# A minibinder for a peptidase A2 domain

The binder covers a surface made mostly of β-strands, with a helix at one side, on a peptidase A2 domain-containing protein from Chromatiales. The structures and effects described here all come from prediction, not measurement, and real binding may differ.

Target sequence: MMLPIPMLADDQITVPMHDKGTATYYVPVSIAGWGTGDFLVDTGASHMAINQAALNSLKANDQADYIKHLIGTLADGGQITVPVYRIASVMIGQDCVLTNVEAAVFPGQTRNILGLSALRQAAPFQFAVDPPTLVLDGCQPDTHTANLD

Starting binder, 92 residues: DGLYPTDRGDLSESEFRRHFRRSLRQAIRVAREAAREDLPGDDDDRRQVDYNGARYDPRRREFYFQFTAYLRDRNGNVLRRLDFEVIVILPQ

Structure prediction before any mutation:
Amino acid sequence: MMLPIPMLADDQITVPMHDKGTATYYVPVSIAGWGTGDFLVDTGASHMAINQAALNSLKANDQADYIKHLIGTLADGGQITVPVYRIASVMIGQDCVLTNVEAAVFPGQTRNILGLSALRQAAPFQFAVDPPTLVLDGCQPDTHTANLD
Amino acid sequence: DGLYPTDRGDLSESEFRRHFRRSLRQAIRVAREAAREDLPGDDDDRRQVDYNGARYDPRRREFYFQFTAYLRDRNGNVLRRLDFEVIVILPQ
Repeated sequence: MMLPIPMLADDQITVPMHDKGTATYYVPVSIAGWGTGDFLVDTGASHMAINQAALNSLKANDQADYIKHLIGTLADGGQITVPVYRIASVMIGQDCVLTNVEAAVFPGQTRNILGLSALRQAAPFQFAVDPPTLVLDGCQPDTHTANLD
Repeated sequence: DGLYPTDRGDLSESEFRRHFRRSLRQAIRVAREAAREDLPGDDDDRRQVDYNGARYDPRRREFYFQFTAYLRDRNGNVLRRLDFEVIVILPQ
């Protein structure tokens, strides 16, 4: 007879990564109000990164709020201006739901980046390479809504 | 929280003043654009952007400019308010 086990908020979540060569690893990320895309896992990036089209969709669905701007100078002396928005809901893989994720918005191109503003909320995490897997120990369901299915 | 930061780190006073003026001008332009994008209103509504102050981080060489944007109707009533900052990173 097992005692009733409380909802296990600290269960480990594993997300298979897609290696696109040259040790660049991507995971699926779903964002309410936009859709699903492959995001480069990059612990060297301070912010999650999306493009303008994704932001436009999120704003149209009331899923993103403006927080701040970053203005910097590039190595060639040019200037880059980057708005940062708070995204209401972000899901990594199938099971890891994060809220209030800060995302930098880059013009034109290119890669979606899963940076530290998202990864920190799911910490501690592991970047395993054989097989390529992102292990997320800190991605826990809300205790009020532990039955999120 | 003052309109002009007092700790310039290792910058000379003239260098700091030049960087501050340039950075603030850029921050105000960006703040006005942000207000247009994130406080949409009717044709009769007006936007106001207030500069509230700045701080400077000498280690990071960054200014943090604080702003409040208001969307007001034709009678002057505040419909929406947005507090935000513009961070200007100085070149190395």

The binder's third strand pairs with the target's backbone at His69 and Ile71, while its first helix reaches from the target's Gln79 to Tyr66, Tyr85 and Lys59. Every swap is made in the binder, on the best design so far.

## The first helix and third strand

Is the Gln26→Thr/Ile87→Thr/Val88→Met/Pro91→Tyr mutant worse at binding than the starting design?

Result: Yes, it is predicted to be far worse. Originally, Gln26 hydrogen-bonds to the target's Gln79, while Ile87, Val88 and Pro91 rest against the target's Leu70, Ile71 and Thr73 respectively. The mutant cannot be placed reliably. Losing hydrophobic surface at 87 may matter, but no swap can be singled out.

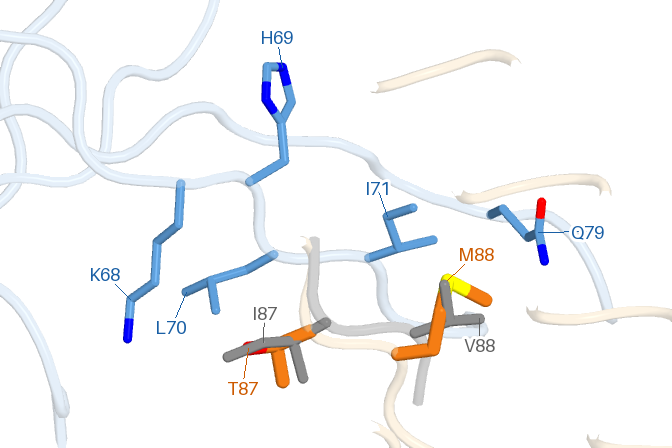
Ile87→Thr and Val88→Met near the target's Leu70 and Ile71, with old side chains gray, new ones orange and target residues blue. The close-ups each come from a single predicted structure, whose polar contacts are dashed; only those that persist from model to model count as bonds in the text.

With Gln26→Ile, does the binder hold the target any differently?

Result: Yes, it is predicted to hold on better. This helix position trades its hydrogen bond for close contact with the target's Ile71 and Gln79, probably because a nonpolar side chain suits Ile71. Elsewhere, the binder's Arg29 now hydrogen-bonds to Gln79, and its Leu82 and Ile89 settle against the target's Tyr66 and Ile71 respectively. Ile26 is carried forward.

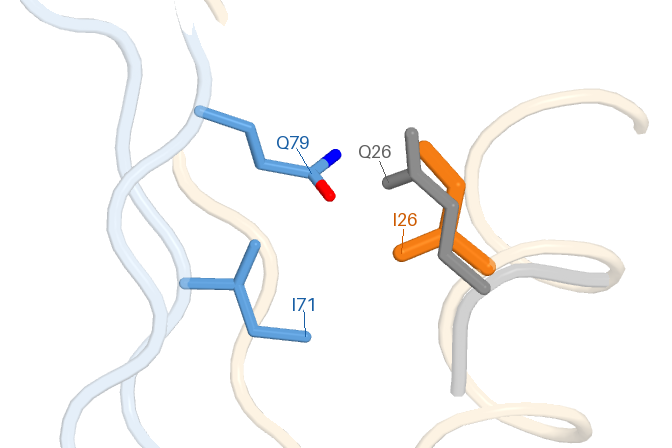
Gln26→Ile beside the target's Ile71 and Gln79.

How is binding affected by Glu37→Lys/Asp38→Asn/Glu85→Asp/Val88→Ile?

Result: Very negatively, in the prediction. Beforehand, Asp38 forms a salt bridge with the target's Lys59, which Glu37 only grazes. On the strand, Glu85 and Val88 lie against the target's Lys68 and Ile71. No dependable complex emerges for the mutant. Neutralizing 38 and making 37 positive could disfavor the approach to Lys59, though the strand swaps may contribute.

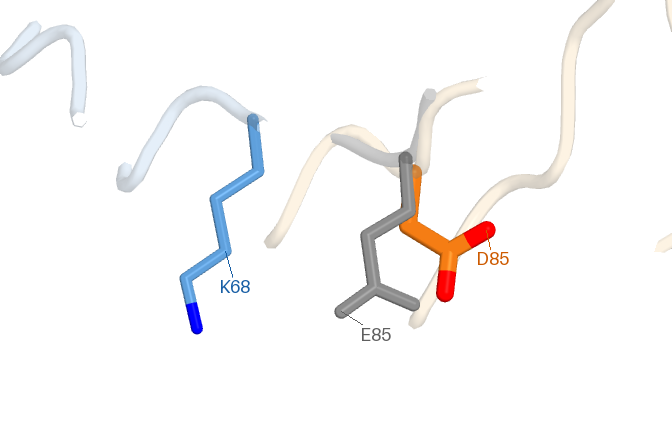
Glu85→Asp by the target's Lys68, with the mutant overlaid on the earlier pose.

Should we expect Ile26→Leu/Arg29→Glu/Ala34→Leu/Phe84→Leu to boost binding?

Result: No, expect a steep decline, with the binding position left uncertain. Glutamate at 29 cannot donate the hydrogen bond that arginine gives the target's Gln79, near Ile26. Ala34 and Phe84 both touch the target's Tyr66, so enlarging one and removing the other's ring may spoil that fit.

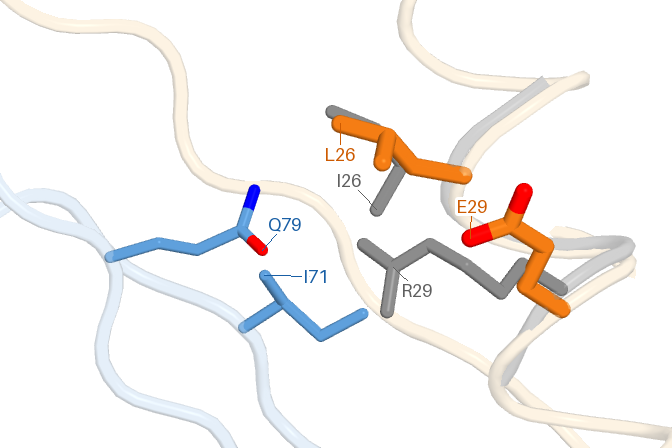
Ile26→Leu and Arg29→Glu near the target's Ile71 and Gln79, superimposed on the earlier pose.

Does Leu82→Ile/Glu85→His/Ile87→Leu/Ile89→Trp make a worse binder?

Result: Yes, a much worse one by prediction, with no trustworthy placement. The original residues contact the target's Tyr66, Lys68, Leu70 and Ile71 respectively, and the last three also pair with its backbone. Losing the acid beside Lys68, or the strand-favoring isoleucines, could undermine this arrangement.

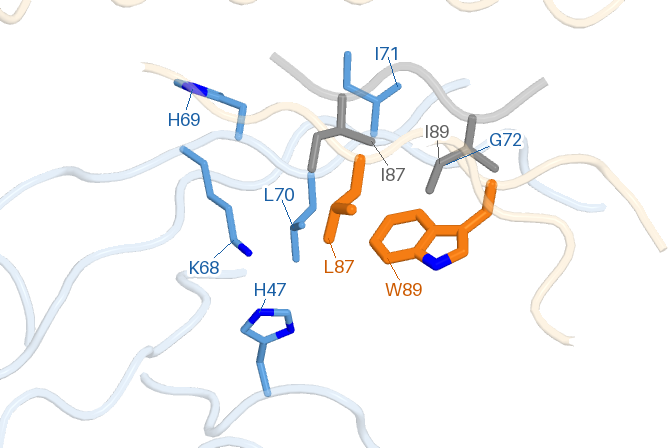
Ile87→Leu and Ile89→Trp alongside the target's His47 and Lys68 through Gly72.

## The helix near Lys59

If we swap in Gly2→Asp/His19→Leu/Ile26→Leu/Asp38→Glu, does the binder's hold change?

Result: Yes, the predicted hold improves. Positions 2 and 19 make no lasting target contact before or after. Leu26 only brushes the target's Ile71 and Gln79, and the binder's Ile89 loses its packing against Ile71. Glu38 keeps aspartate's interactions: the salt bridge to the target's Lys59, the hydrogen bond to Tyr85 and contact with Tyr66 and Tyr85. Its longer reach might help, but the contacts do not explain the gain. All four swaps are carried forward.

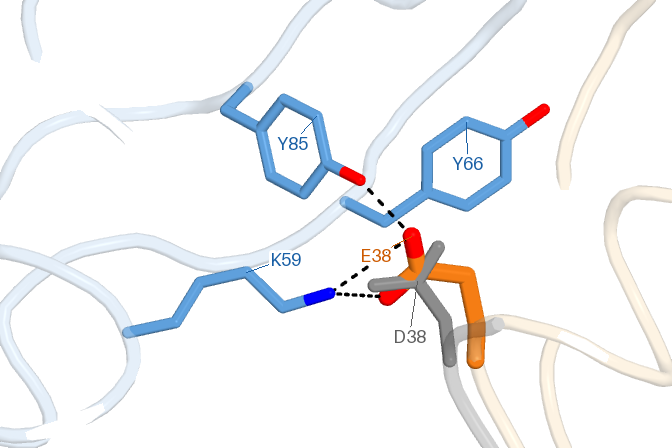
Asp38→Glu among the target's Lys59, Tyr66 and Tyr85.

What does Glu38→Leu do to binding?

Result: It sharply lowers predicted binding, and the binder no longer has a well-defined place. Leucine can offer neither a salt bridge to the target's Lys59 nor a side-chain hydrogen bond to Tyr85. Since this swap comes alone, it suggests that the acidic group matters and that hydrophobic contact with the tyrosines cannot replace it.

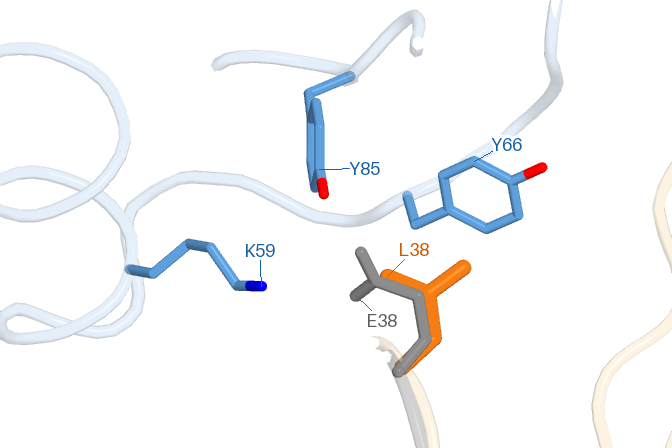
Glu38→Leu overlaid on the earlier pose, with the target's Lys59, Tyr66 and Tyr85.

## Around the target's Ile71

Is a boost likely from Leu26→Ala?

Result: No, expect about the same binding. Both side chains only skim the target's Ile71 and Gln79, so trimming this one apparently costs little. The best design so far keeps Leu26.

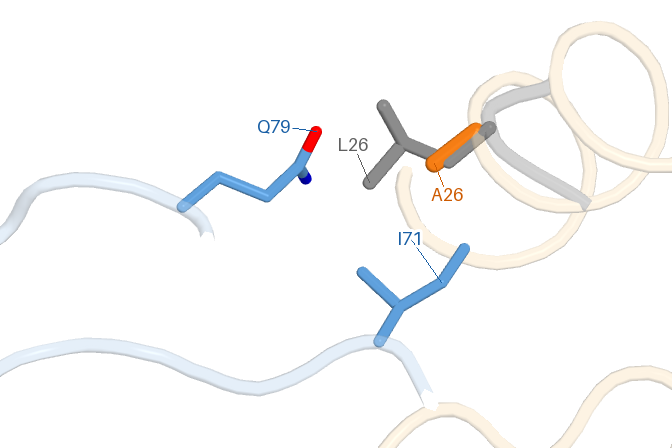
Leu26→Ala next to the target's Ile71 and Gln79.

Is the Ile89→Leu mutant worse than the best design so far?

Result: No, they are predicted to be comparable. Either residue hydrogen-bonds to the target's Ile71 backbone to backbone, which plausibly leaves room for a similar side chain. Ile89 stays.

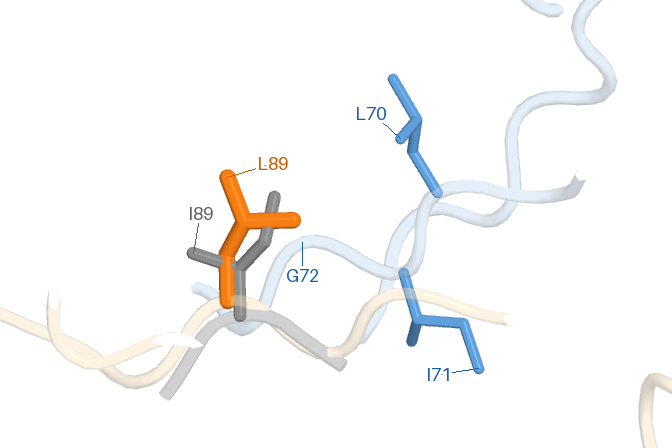
Ile89→Leu by the target's Leu70, Ile71 and Gly72.

Does Ala27→Pro alter the binder's grip?

Result: Yes, it loses much of its modelled grip. Ala27 lightly touches the target's Ile71, whereas Pro27 meets Leu70 with the binder sitting differently. Proline lacks the backbone NH that a helix uses for hydrogen bonding, so it may distort this one.

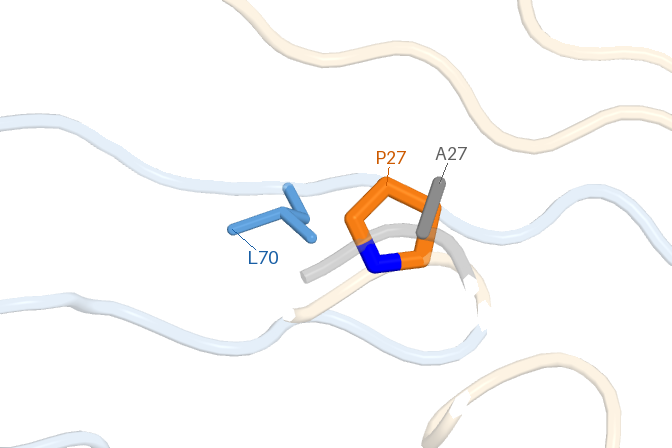
Ala27→Pro near the target's Leu70, with the old binder overlaid on the new pose.

## The Tyr66 patch and the paired strand

How does binding respond to Ala34→Phe/Glu37→Asp/Leu82→Tyr/Ile89→Phe?

Result: Very poorly, according to the prediction, which finds no convincing complex. Ala34 and Leu82 both adjoin the target's Tyr66, where two added rings may cause crowding. Ile89 pairs with the target's Ile71, and Glu37 has no stable contact. The individual effects remain unresolved.

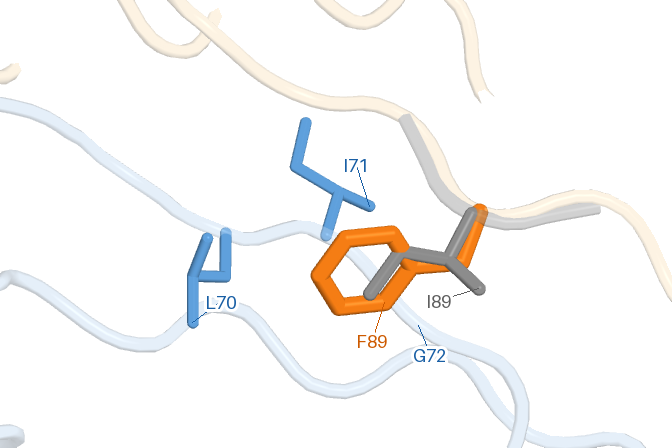
Ile89→Phe superimposed on the earlier pose, beside the target's Leu70, Ile71 and Gly72.

Should Leu26→Tyr/Glu38→Ile/Phe84→Gln/Ile89→Leu strengthen binding?

Result: No, a large drop is expected, and the placement becomes unreliable. Isoleucine at 38, like leucine earlier, removes the charge facing the target's Lys59, making it a likely contributor. Phe84's ring against the target's Tyr66 also goes, and a bulky tyrosine replaces the lightly engaged Leu26. Leu89 is tolerated on its own.

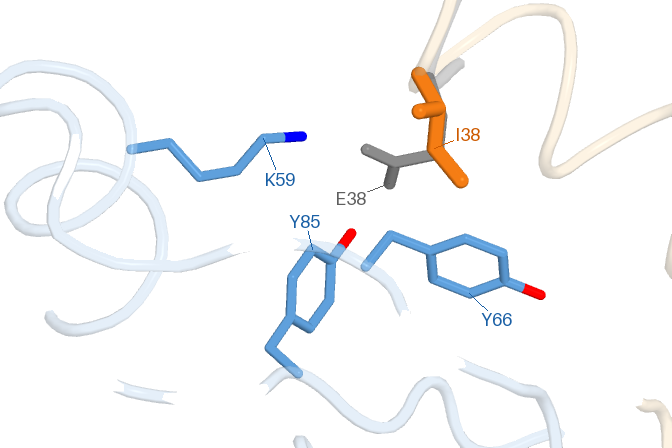
Glu38→Ile laid over the earlier pose, with the target's Lys59, Tyr66 and Tyr85.

Is binding worse with Phe84→Glu/Ile87→Trp/Ile89→His/Pro91→His?

Result: Yes, the prediction is far worse. The backbone pairing survives, Glu84 and His91 still meet the target's Tyr66 and Thr73, and Trp87 touches its Lys68 as well as Leu70. However, the binder's Ala34 loses contact with Tyr66. A charge in place of the ring at 84 may weaken that patch, though the contacts only partly explain the drop.

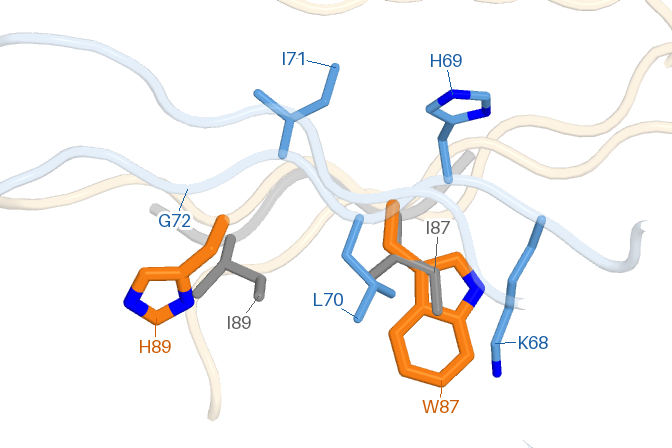
Ile87→Trp and Ile89→His along the target's Lys68 through Gly72.

With Leu26→Ala/Ala27→Asn/Leu82→Met/Pro91→Lys, does the binder hold on differently?

Result: Yes, its computed hold is much weaker. Positions 26 and 27 remain at the fringe of the target's Ile71, while 82 and 91 still touch its Tyr66 and Thr73. These unchanged contacts offer no explanation. Ala26 alone makes little difference, which points toward the other swaps or the combination.

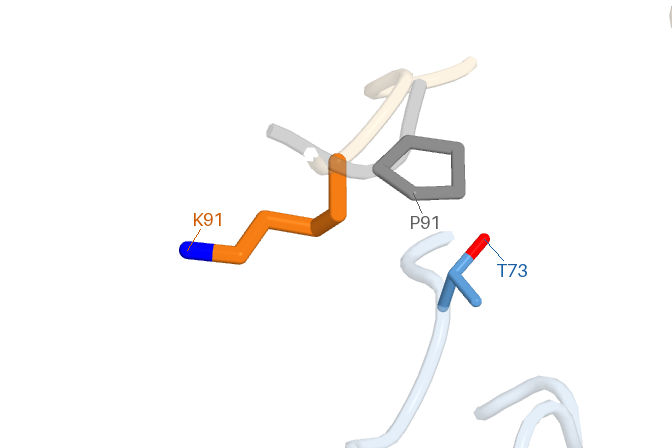
Pro91→Lys beside the target's Thr73.

## The helix over His69 and Thr81

How is binding affected by Val30→Ile?

Result: Hardly at all, by prediction. Both branched, nonpolar side chains nestle against the target's His69, Ile71 and Thr81, so the extra carbon seems to fit without adding much. Val30 is retained.

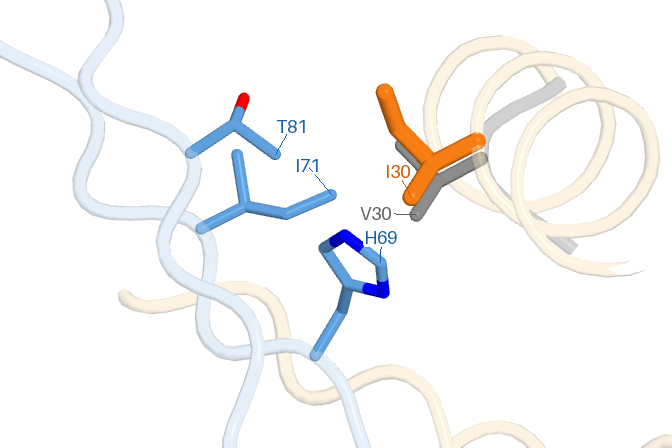
Val30→Ile against the target's His69, Ile71 and Thr81.

## What this target wants

The best design overall carries Gly2→Asp/His19→Leu/Gln26→Leu/Asp38→Glu relative to the start. It is predicted to bind far better, with a confidently modelled interface.

Final binder: DDLYPTDRGDLSESEFRRLFRRSLRLAIRVAREAAREELPGDDDDRRQVDYNGARYDPRRREFYFQFTAYLRDRNGNVLRRLDFEVIVILPQ

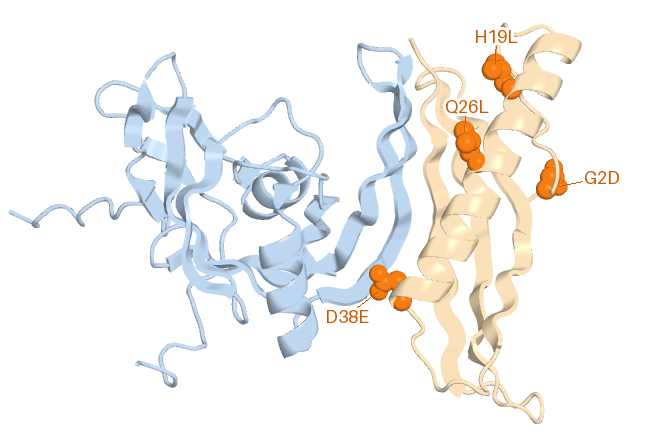
The final complex, with the target pale blue, the binder pale orange and side chains that differ from the start as orange spheres.

The predictions favor an acid at binder position 38, facing the target's Lys59 and Tyr85. They also favor keeping the binder's small Ala34 and hydrophobic Leu82 and Phe84 around the target's Tyr66, although these are only changed in combinations.

Binder positions 85, 87 and 89 pair with the target's backbone at His69 and Ile71. The favored strand keeps Glu85 by the target's Lys68 and branched hydrophobic residues from 86 to 89, followed by Pro91 at the target's Thr73. Valine or isoleucine suits binder position 30, and nonpolar residues serve at 26, where even alanine suffices in the final design.

The clearest things to avoid, by these predictions, are a hydrophobic replacement at 38 and proline at 27. Mutants combining several interface swaps that add bulk or polarity around the target's Tyr66 or along the paired strand also fare poorly.